Mutations in a nanobody designed against RuvC

The target was the crossover junction endodeoxyribonuclease RuvC from Actinomycetota, an enzyme that cleaves Holliday junctions. The site was a largely helical surface with many nonpolar side chains. All structures and outcomes came from computational prediction, and none was measured in an experiment.

Target sequence: MFVLGVDPGLTRCGYCVLRVSRHKTEAVALGVLRTDPASAIPVRLAELWADIRQLLNEFSPQAVAIERVLFQTNVRTAMSVAQASGIVMAEAASRGIDVVEYSPNQVKDAVAGYGGADKEQVQQMVQVLLKLDEPPRPADAADAAAIALTHVAFTAGLQFASVRGTST

Starting nanobody: DVQLVESGGGLVQAGGSLRLSCAASGFIPNILWIYWGRQAPGKGREWVSGIHIVFNVAAYASSVKGRFTISRDNAKNTLYLQMNNLKPEDTALYYCARDTYYGDDPIRYWGQGTQVTVSS

Predicted starting complex, target first:
Amino acid sequence: MFVLGVDPGLTRCGYCVLRVSRHKTEAVALGVLRTDPASAIPVRLAELWADIRQLLNEFSPQAVAIERVLFQTNVRTAMSVAQASGIVMAEAASRGIDVVEYSPNQVKDAVAGYGGADKEQVQQMVQVLLKLDEPPRPADAADAAAIALTHVAFTAGLQFASVRGTST
Amino acid sequence: DVQLVESGGGLVQAGGSLRLSCAASGFIPNILWIYWGRQAPGKGREWVSGIHIVFNVAAYASSVKGRFTISRDNAKNTLYLQMNNLKPEDTALYYCARDTYYGDDPIRYWGQGTQVTVSS
Repeated sequence: MFVLGVDPGLTRCGYCVLRVSRHKTEAVALGVLRTDPASAIPVRLAELWADIRQLLNEFSPQAVAIERVLFQTNVRTAMSVAQASGIVMAEAASRGIDVVEYSPNQVKDAVAGYGGADKEQVQQMVQVLLKLDEPPRPADAADAAAIALTHVAFTAGLQFASVRGTST
Repeated sequence: DVQLVESGGGLVQAGGSLRLSCAASGFIPNILWIYWGRQAPGKGREWVSGIHIVFNVAAYASSVKGRFTISRDNAKNTLYLQMNNLKPEDTALYYCARDTYYGDDPIRYWGQGTQVTVSS
């Protein structure tokens, strides 16, 4: 089965496609979707949308994992990231593909084992978890891989549980 | 009930070794990580080493890489930490922990810890 991870952005949108089997998780595609920063925003959104459609056509993933957009320090950047995210989610949902959002802390917890991990630690752990010779590049693609791995970790854990329990 | 019980701590001279054990009992669903953390007096908690259950991969904090080795025995439901070439800065309360997924919130289980003291 295939899982698409997305690190949304208008100028640079990271993606990673994982092939998941019972005993193996491997990256089969990694990259960055780019738009021309000289183009108007609607044109750039249309370019991104076309690229997302092509990815979904090629891999037909069972799920799209995407990082939740949070307002941090730059409102203009957050708005364009939200626009890019909306395109990805809408296209996936229109195809009946499961879309799951993950917070940055969920990604850090799933990939590095605690929410206080820094970005370099998460990227190093992507290399370790996928058994790569080098950390994946560019950084946007590594971030998308972390998001995809987060989805695999959370869904595989539910898949293998025989009895549910709670902390008391 | 879920219990995590650490053992194997103690006083050791710098350059020495210790092996910590964490015996787990009870059922913990949807485990993502099993790991060792540590907390020195007056400091925050530090992640030391873990095994990712889904991907079956061991990982180490940079401060202990090459000196510490994590392992497990699934038949005994026990996690181990072999600590070699110990330094005074390794002095801390060492605890084992498990991160699991439940709904929207992570649930963390941890033991009471075992004290490691490294003298110069």

Residues are numbered sequentially along each chain, not by an antibody scheme. Mutated residues always belong to the binder, and their contact partners to the target. Each design was compared with its parent, the best design up to that point.

Design 1 combined p.Pro29Ser and p.Leu32Val in CDR1 with p.Val54Thr and p.Phe55Leu in CDR2. Pro29 had no stable partner, Leu32 touched target Ala153 and Phe154, Val54 touched Ala153, and Phe55 lay against Thr25, Leu129, Leu149 and Val152. Predicted binding was much weaker. The binder could not be placed reliably, perhaps because smaller or more polar side chains covered this nonpolar patch poorly.

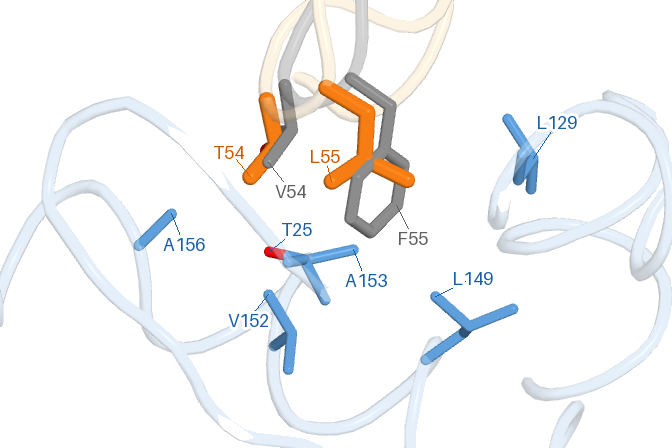
Mutations p.Phe55Leu and p.Val54Thr, with old side chains gray, new ones orange and target residues, including Leu129, Leu149 and Ala153, blue. Throughout, dashed lines are the polar contacts of just the one model drawn; the text counts only contacts that most of the models share.

Design 2 carried p.Val57Thr in CDR2 and p.Pro106Leu in CDR3. Val57 had rested on target Val128 and Leu129, while Pro106 grazed Asp109. The design outperformed the starting nanobody in silico and became the parent. Both positions kept their contacts, but the binder shifted: its Tyr35 met target Tyr114, Trp47 met Gly115, and Tyr101 hydrogen-bonded to Asp109. The benefit may therefore have been indirect.

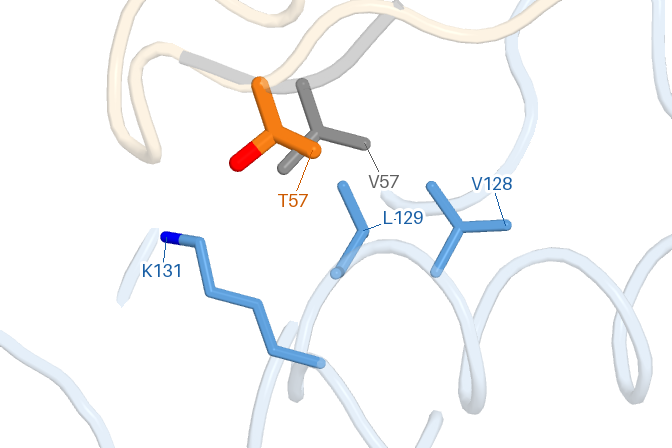
Mutation p.Val57Thr beside target Val128, Leu129 and Lys131.

Design 3 introduced p.Phe27Gln and p.Ile31Met, at CDR1 positions with little or no target contact, and p.His52Leu and p.Thr57Glu in CDR2. His52 had hydrogen-bonded to the target Ala110 backbone and touched Leu129, while Thr57 met Val128 and Leu129. The set was predicted to weaken binding greatly. No dependable complex emerged, possibly because a leucine side chain cannot make the histidine's hydrogen bond.

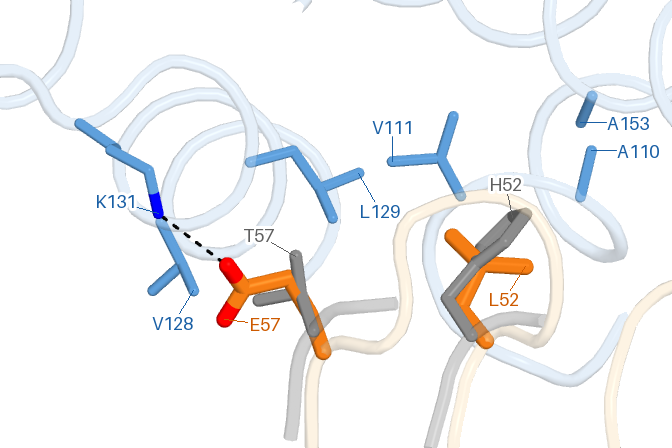
Mutations p.His52Leu and p.Thr57Glu near target Ala110, Val128 and Leu129.

Design 4 comprised p.Leu32Ile, p.Ile53Val, p.Ala58Ile and p.Tyr101Val. Leu32 had touched target Ala110 and Ala153, and Ile53 and Ala58 in CDR2 were peripheral. Tyr101 in CDR3 had contacted Phe154 and hydrogen-bonded to Asp109. This design was expected to be a stronger binder and became the parent. Ile32 kept its partners, and Val101 kept only Phe154. The binder shifted, bringing its Leu106 against target Asp109, Arg108 into a salt bridge with Asp109, and Asp104 into a backbone hydrogen bond with Gln106. Removing the bulky tyrosine may have let CDR3 settle closer.

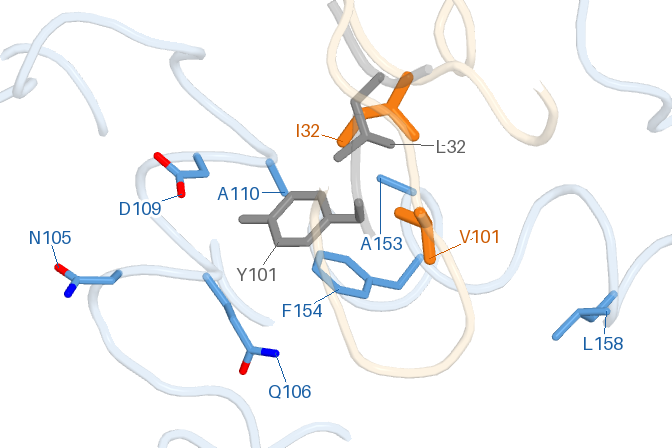
Mutations p.Leu32Ile and p.Tyr101Val near target Asp109, Ala110, Ala153 and Phe154.

Design 5 paired p.Trp33Tyr with p.Tyr35Pro in CDR1. Trp33 had hydrogen-bonded to the target Ala110 backbone and covered Val111, Ala112, Gly113 and Met125, whereas Tyr35 now lacked a stable partner. The design underperformed badly in silico, and its placement was uncertain. The smaller ring may have filled the site poorly, or proline may have distorted the binder's strand.

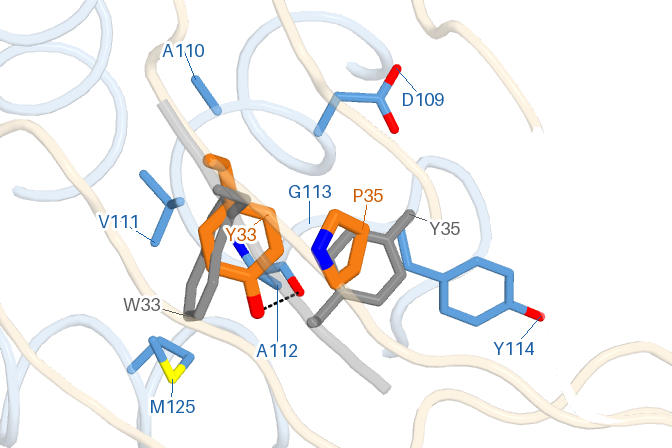
Mutations p.Trp33Tyr and p.Tyr35Pro near target Asp109 to Tyr114 and Met125.

Design 6 contained p.Val54Thr and p.Leu106Arg. Val54 had touched target Val152, Ala153 and Ala156, and Leu106 had touched Asp109 and Phe154. Predicted binding was far weaker. Thr54 lost Ala156, and Arg106 formed a salt bridge with Asp109 but lost Phe154. The new charge pair apparently did not compensate for the lost nonpolar contact.

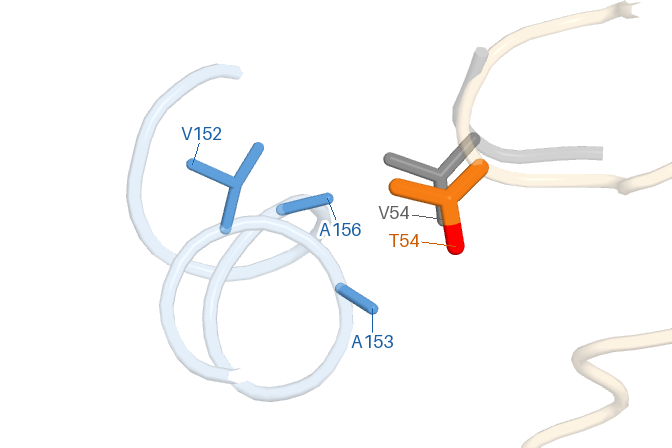
Mutation p.Val54Thr beside target Val152, Ala153 and Ala156.

Design 7 combined p.Ile32Leu, p.Thr57Val, p.Val101Lys and p.Leu106Pro. Ile32 had met target Ala110 and Ala153, and Thr57 had met Val128 and Leu129. Val101 and Leu106 shared Phe154, with Leu106 also on Asp109. The design was expected to be a much weaker binder. Leu32 lost Ala110 and Pro106 lost Phe154, although Lys101 added a hydrogen bond to the Ala153 backbone. Poorer nonpolar coverage of Phe154 was a plausible cause.

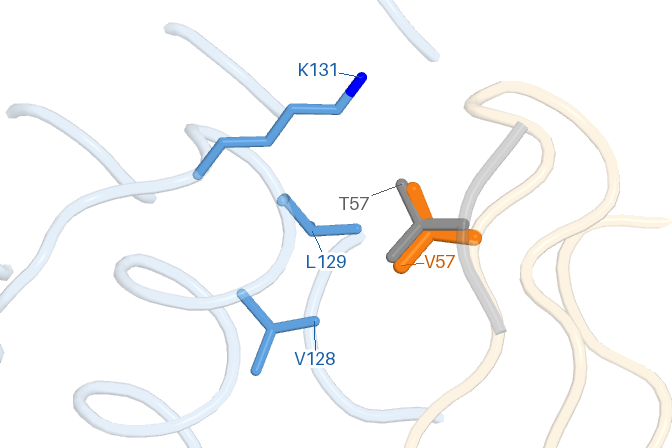
Mutation p.Thr57Val beside target Val128, Leu129 and Lys131.

Design 8 carried p.Trp33Phe and p.Phe55Ile, changing the ring bonded to target Ala110 and the ring against Leu129, Leu149 and Val152. The pair was predicted to weaken binding sharply. No reliable binding mode was found. Phenylalanine lacks tryptophan's hydrogen-bond donor and isoleucine lacks a broad aromatic face, so either could have been responsible.

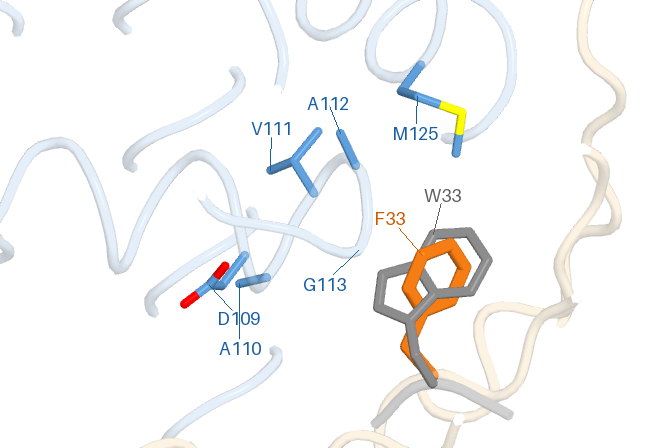
Mutation p.Trp33Phe near target Ala110, Val111, Gly113 and Met125.

Design 9 introduced p.Pro29Leu in CDR1 and p.Asp99Leu in CDR3. Pro29 had no lasting contact, and Asp99 only brushed target Asp109 and Gly113. Predicted binding was stronger, and both mutations were carried forward. Leu29 remained unengaged, Leu99 rested against Asp109, and binder Arg108 gained a hydrogen bond to the Gly113 backbone. Removing a negative charge near Asp109 probably relieved repulsion, although this mutation was not tested alone.

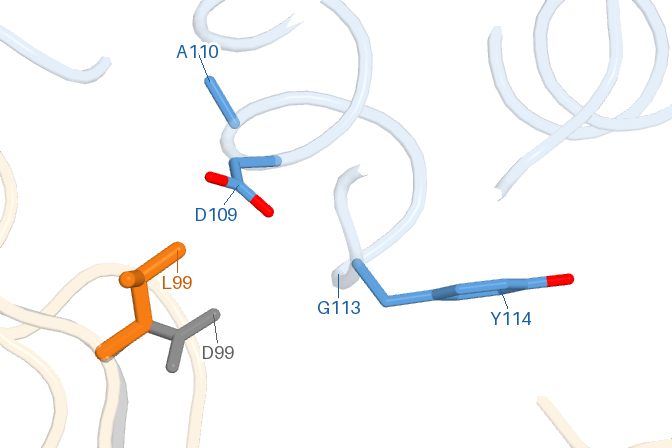
Mutation p.Asp99Leu near target Asp109, Ala110, Gly113 and Tyr114.

Design 10 paired p.Asn56Asp in CDR2 with p.Asp104Asn in CDR3. Asn56 had grazed target Lys131, and Asp104 had made a backbone hydrogen bond with Gln106. Predicted binding was essentially unchanged, so the parent was retained. Asp56 found no stable partner, and Asn104 kept the bond, as might be expected of a backbone interaction.

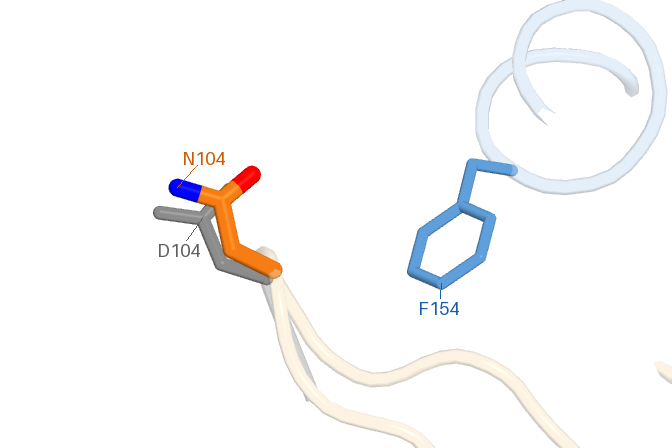
Mutation p.Asp104Asn with target Phe154.

Design 11 contained p.Asn56Pro and p.Thr57Glu. Asn56 had skimmed target Lys131, while Thr57 touched Val128 and Leu129 and by now hydrogen-bonded to Lys131. The design roughly matched the parent in silico and was not adopted. Pro56 stayed marginal, and Glu57 kept the nonpolar contacts while forming a salt bridge with Lys131. One polar interaction seemed to substitute for the other.

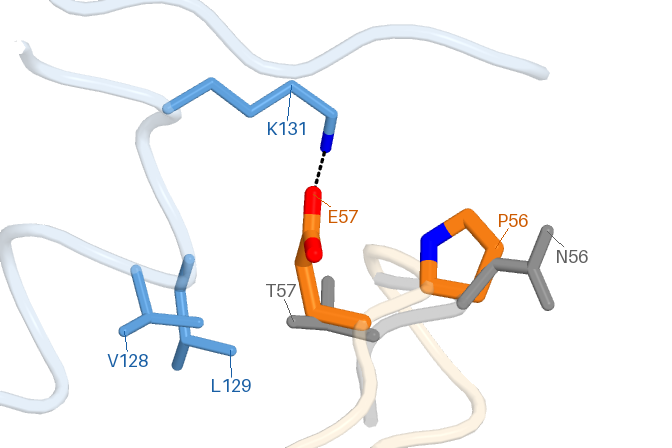
Mutations p.Thr57Glu and p.Asn56Pro beside target Val128, Leu129 and Lys131.

Design 12 comprised p.Val53Ile, p.Thr57Val, p.Val101Lys and p.Leu106Pro. Val53 had no regular partner, Thr57 bonded to target Lys131, Val101 touched Phe154, and Leu106 spanned Gln106, Asp109 and Phe154. The design underperformed by a wide margin in silico. Val57 could not keep the hydrogen bond, Pro106 retained only Phe154, and Lys101 put a charged residue beside that ring. Each may have contributed.

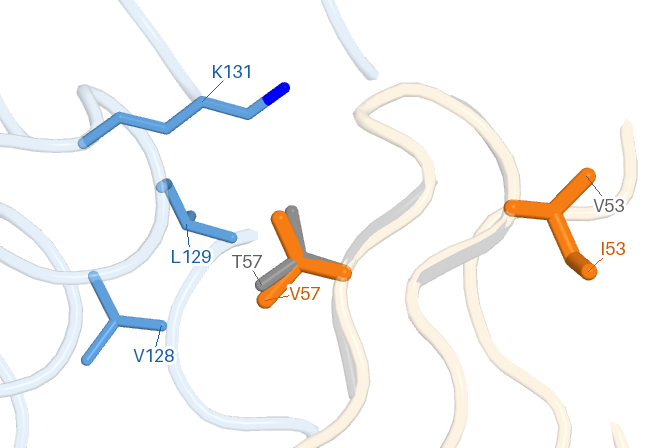
Mutations p.Thr57Val and p.Val53Ile with target Val128, Leu129 and Lys131.

Design 13 combined p.Ile32Leu, p.Val53Ala, p.Val101Ser and p.Asp104Gly. Ile32 had touched target Ala153, Val53 was unengaged, Val101 met Phe154, and Asp104 bonded to Gln106. Predicted binding was much weaker. Leu32 and Ser101 kept their partners, but the hydrogen bonds to target Gln106 and Lys131 disappeared. Glycine may have loosened CDR3, and serine offered Phe154 little nonpolar surface.

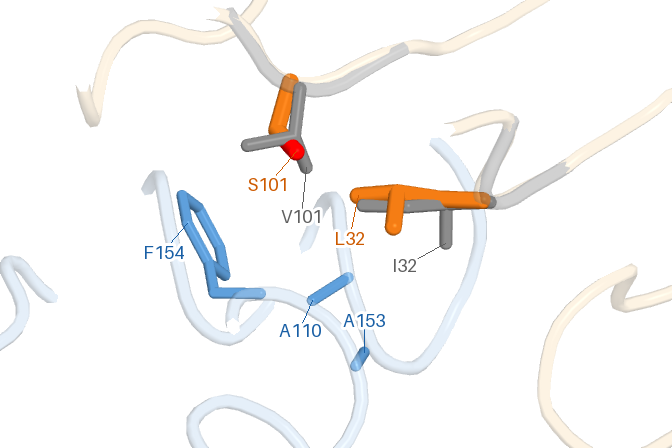
Mutations p.Ile32Leu and p.Val101Ser near target Ala110, Ala153 and Phe154.

Design 14 carried p.Trp33Tyr and p.Leu106Thr. Trp33 had engaged target Ala110 to Gly113 and Met125, and Leu106 had touched Gln106, Asp109 and Phe154. The design was expected to be a far weaker binder. Tyr33 bonded to the backbone of Ala112 instead of Ala110 and lost Val111 and Met125. Thr106 hydrogen-bonded to Asp109 but lost Gln106, and binder Thr57 lost its bond to Lys131. The smaller side chains probably buried less surface.

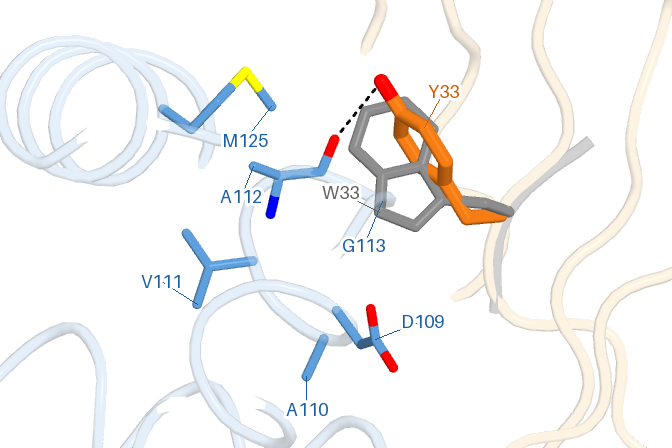
Mutation p.Trp33Tyr near target Ala110, Val111, Ala112 and Met125.

Design 15 introduced p.Ile32Leu, p.Ala59Arg, p.Leu106His and p.Arg108Trp. Ile32 had touched target Ala153, Ala59 in CDR2 met Met125, Leu106 spanned Gln106, Asp109 and Phe154, and Arg108 bonded to Asp109 and Gly113. The set was predicted to weaken binding greatly. The complex could not be modelled with confidence, perhaps owing to loss of the salt bridge or crowding at Met125.

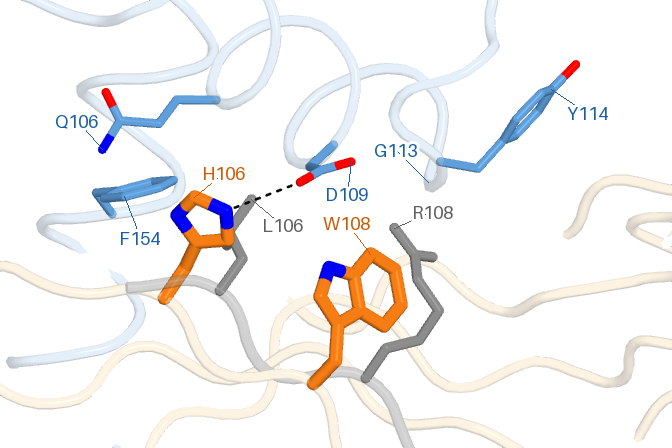
Mutations p.Leu106His and p.Arg108Trp near target Asp109, Gly113 and Phe154.

Design 16 contained p.Asn30Ile, p.Leu99Val, p.Val101Ala and p.Leu106Ile. Asn30 in CDR1 had brushed target Gly157, and the CDR3 residues together covered Gln106, Asp109 and Phe154. The design underperformed heavily in silico. The mutated positions kept their partners or gained contact, although binder Arg108 lost its bond to Gly113. The contacts did not readily explain so large a decline.

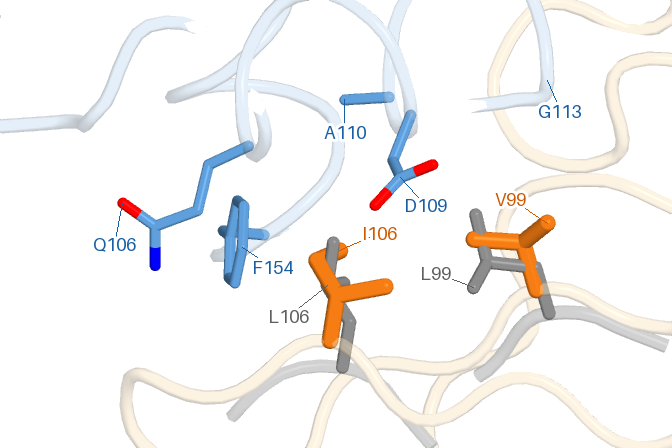
Mutations p.Leu106Ile and p.Leu99Val near target Gln106, Asp109, Gly113 and Phe154.

Design 17 comprised p.Ile32Leu, p.Thr57Val, p.Val101Lys and p.Leu106His. Ile32 had met target Ala153, Thr57 bonded to Lys131, and Val101 and Leu106 shared Phe154. Predicted binding was far weaker. Leu32 reached Phe154, while His106 left that ring and hydrogen-bonded to Asp109. The Lys131 bond was lost, as was the contact of binder Val54 with Ala156. These losses, with lysine beside Phe154, may have outweighed the gains.

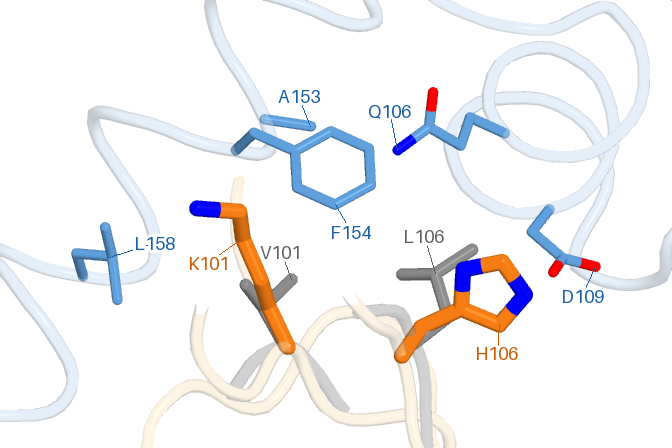
Mutations p.Leu106His and p.Val101Lys near target Gln106, Asp109 and Phe154.

Design 9 was the best overall and was expected to be a much stronger binder than the starting nanobody. Its interface was confidently modelled, and it carried p.Pro29Leu, p.Leu32Ile, p.Ile53Val, p.Val57Thr, p.Ala58Ile, p.Asp99Leu, p.Tyr101Val and p.Pro106Leu.

Final sequence: DVQLVESGGGLVQAGGSLRLSCAASGFILNIIWIYWGRQAPGKGREWVSGIHVVFNTIAYASSVKGRFTISRDNAKNTLYLQMNNLKPEDTALYYCARLTVYGDDLIRYWGQGTQVTVSS

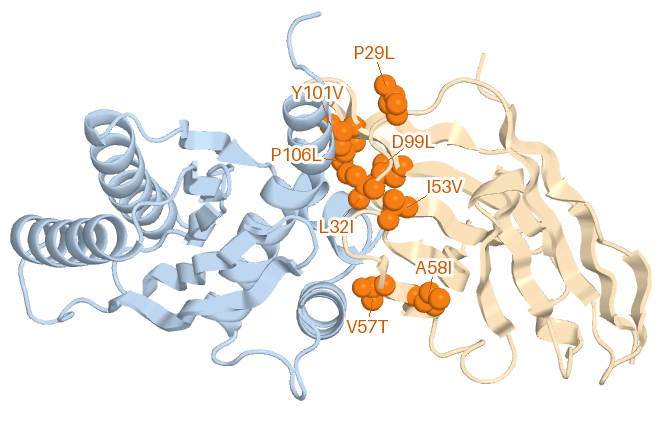
The final complex, with the target pale blue, the binder pale orange and side chains that differ from the start as orange spheres.

Because mutations always came in groups, preferences at single positions remained inferences. The predictions favored keeping binder Trp33 and His52 as hydrogen-bond partners for the target Ala110 backbone, and aromatic Phe55 against target Leu129, Leu149 and Val152. They also favored branched, nonpolar Ile32 and Val54 on target Ala153, and small Ala59 against Met125. Binder position 57 accepted threonine or glutamate, both of which engaged target Lys131.

In CDR3, the predictions favored nonpolar Leu99, Val101 and Leu106 over target Asp109 and Phe154, with Arg108 supplying the salt bridge and position 104 a backbone hydrogen bond to Gln106. They disfavored designs with smaller side chains at binder positions 33 or 55, an acid at 99, or polar or charged residues at 101 or 106, even where these made new hydrogen bonds or salt bridges. Shape also appeared to matter, since a design with other aliphatic residues at 99, 101 and 106 fared much worse in silico.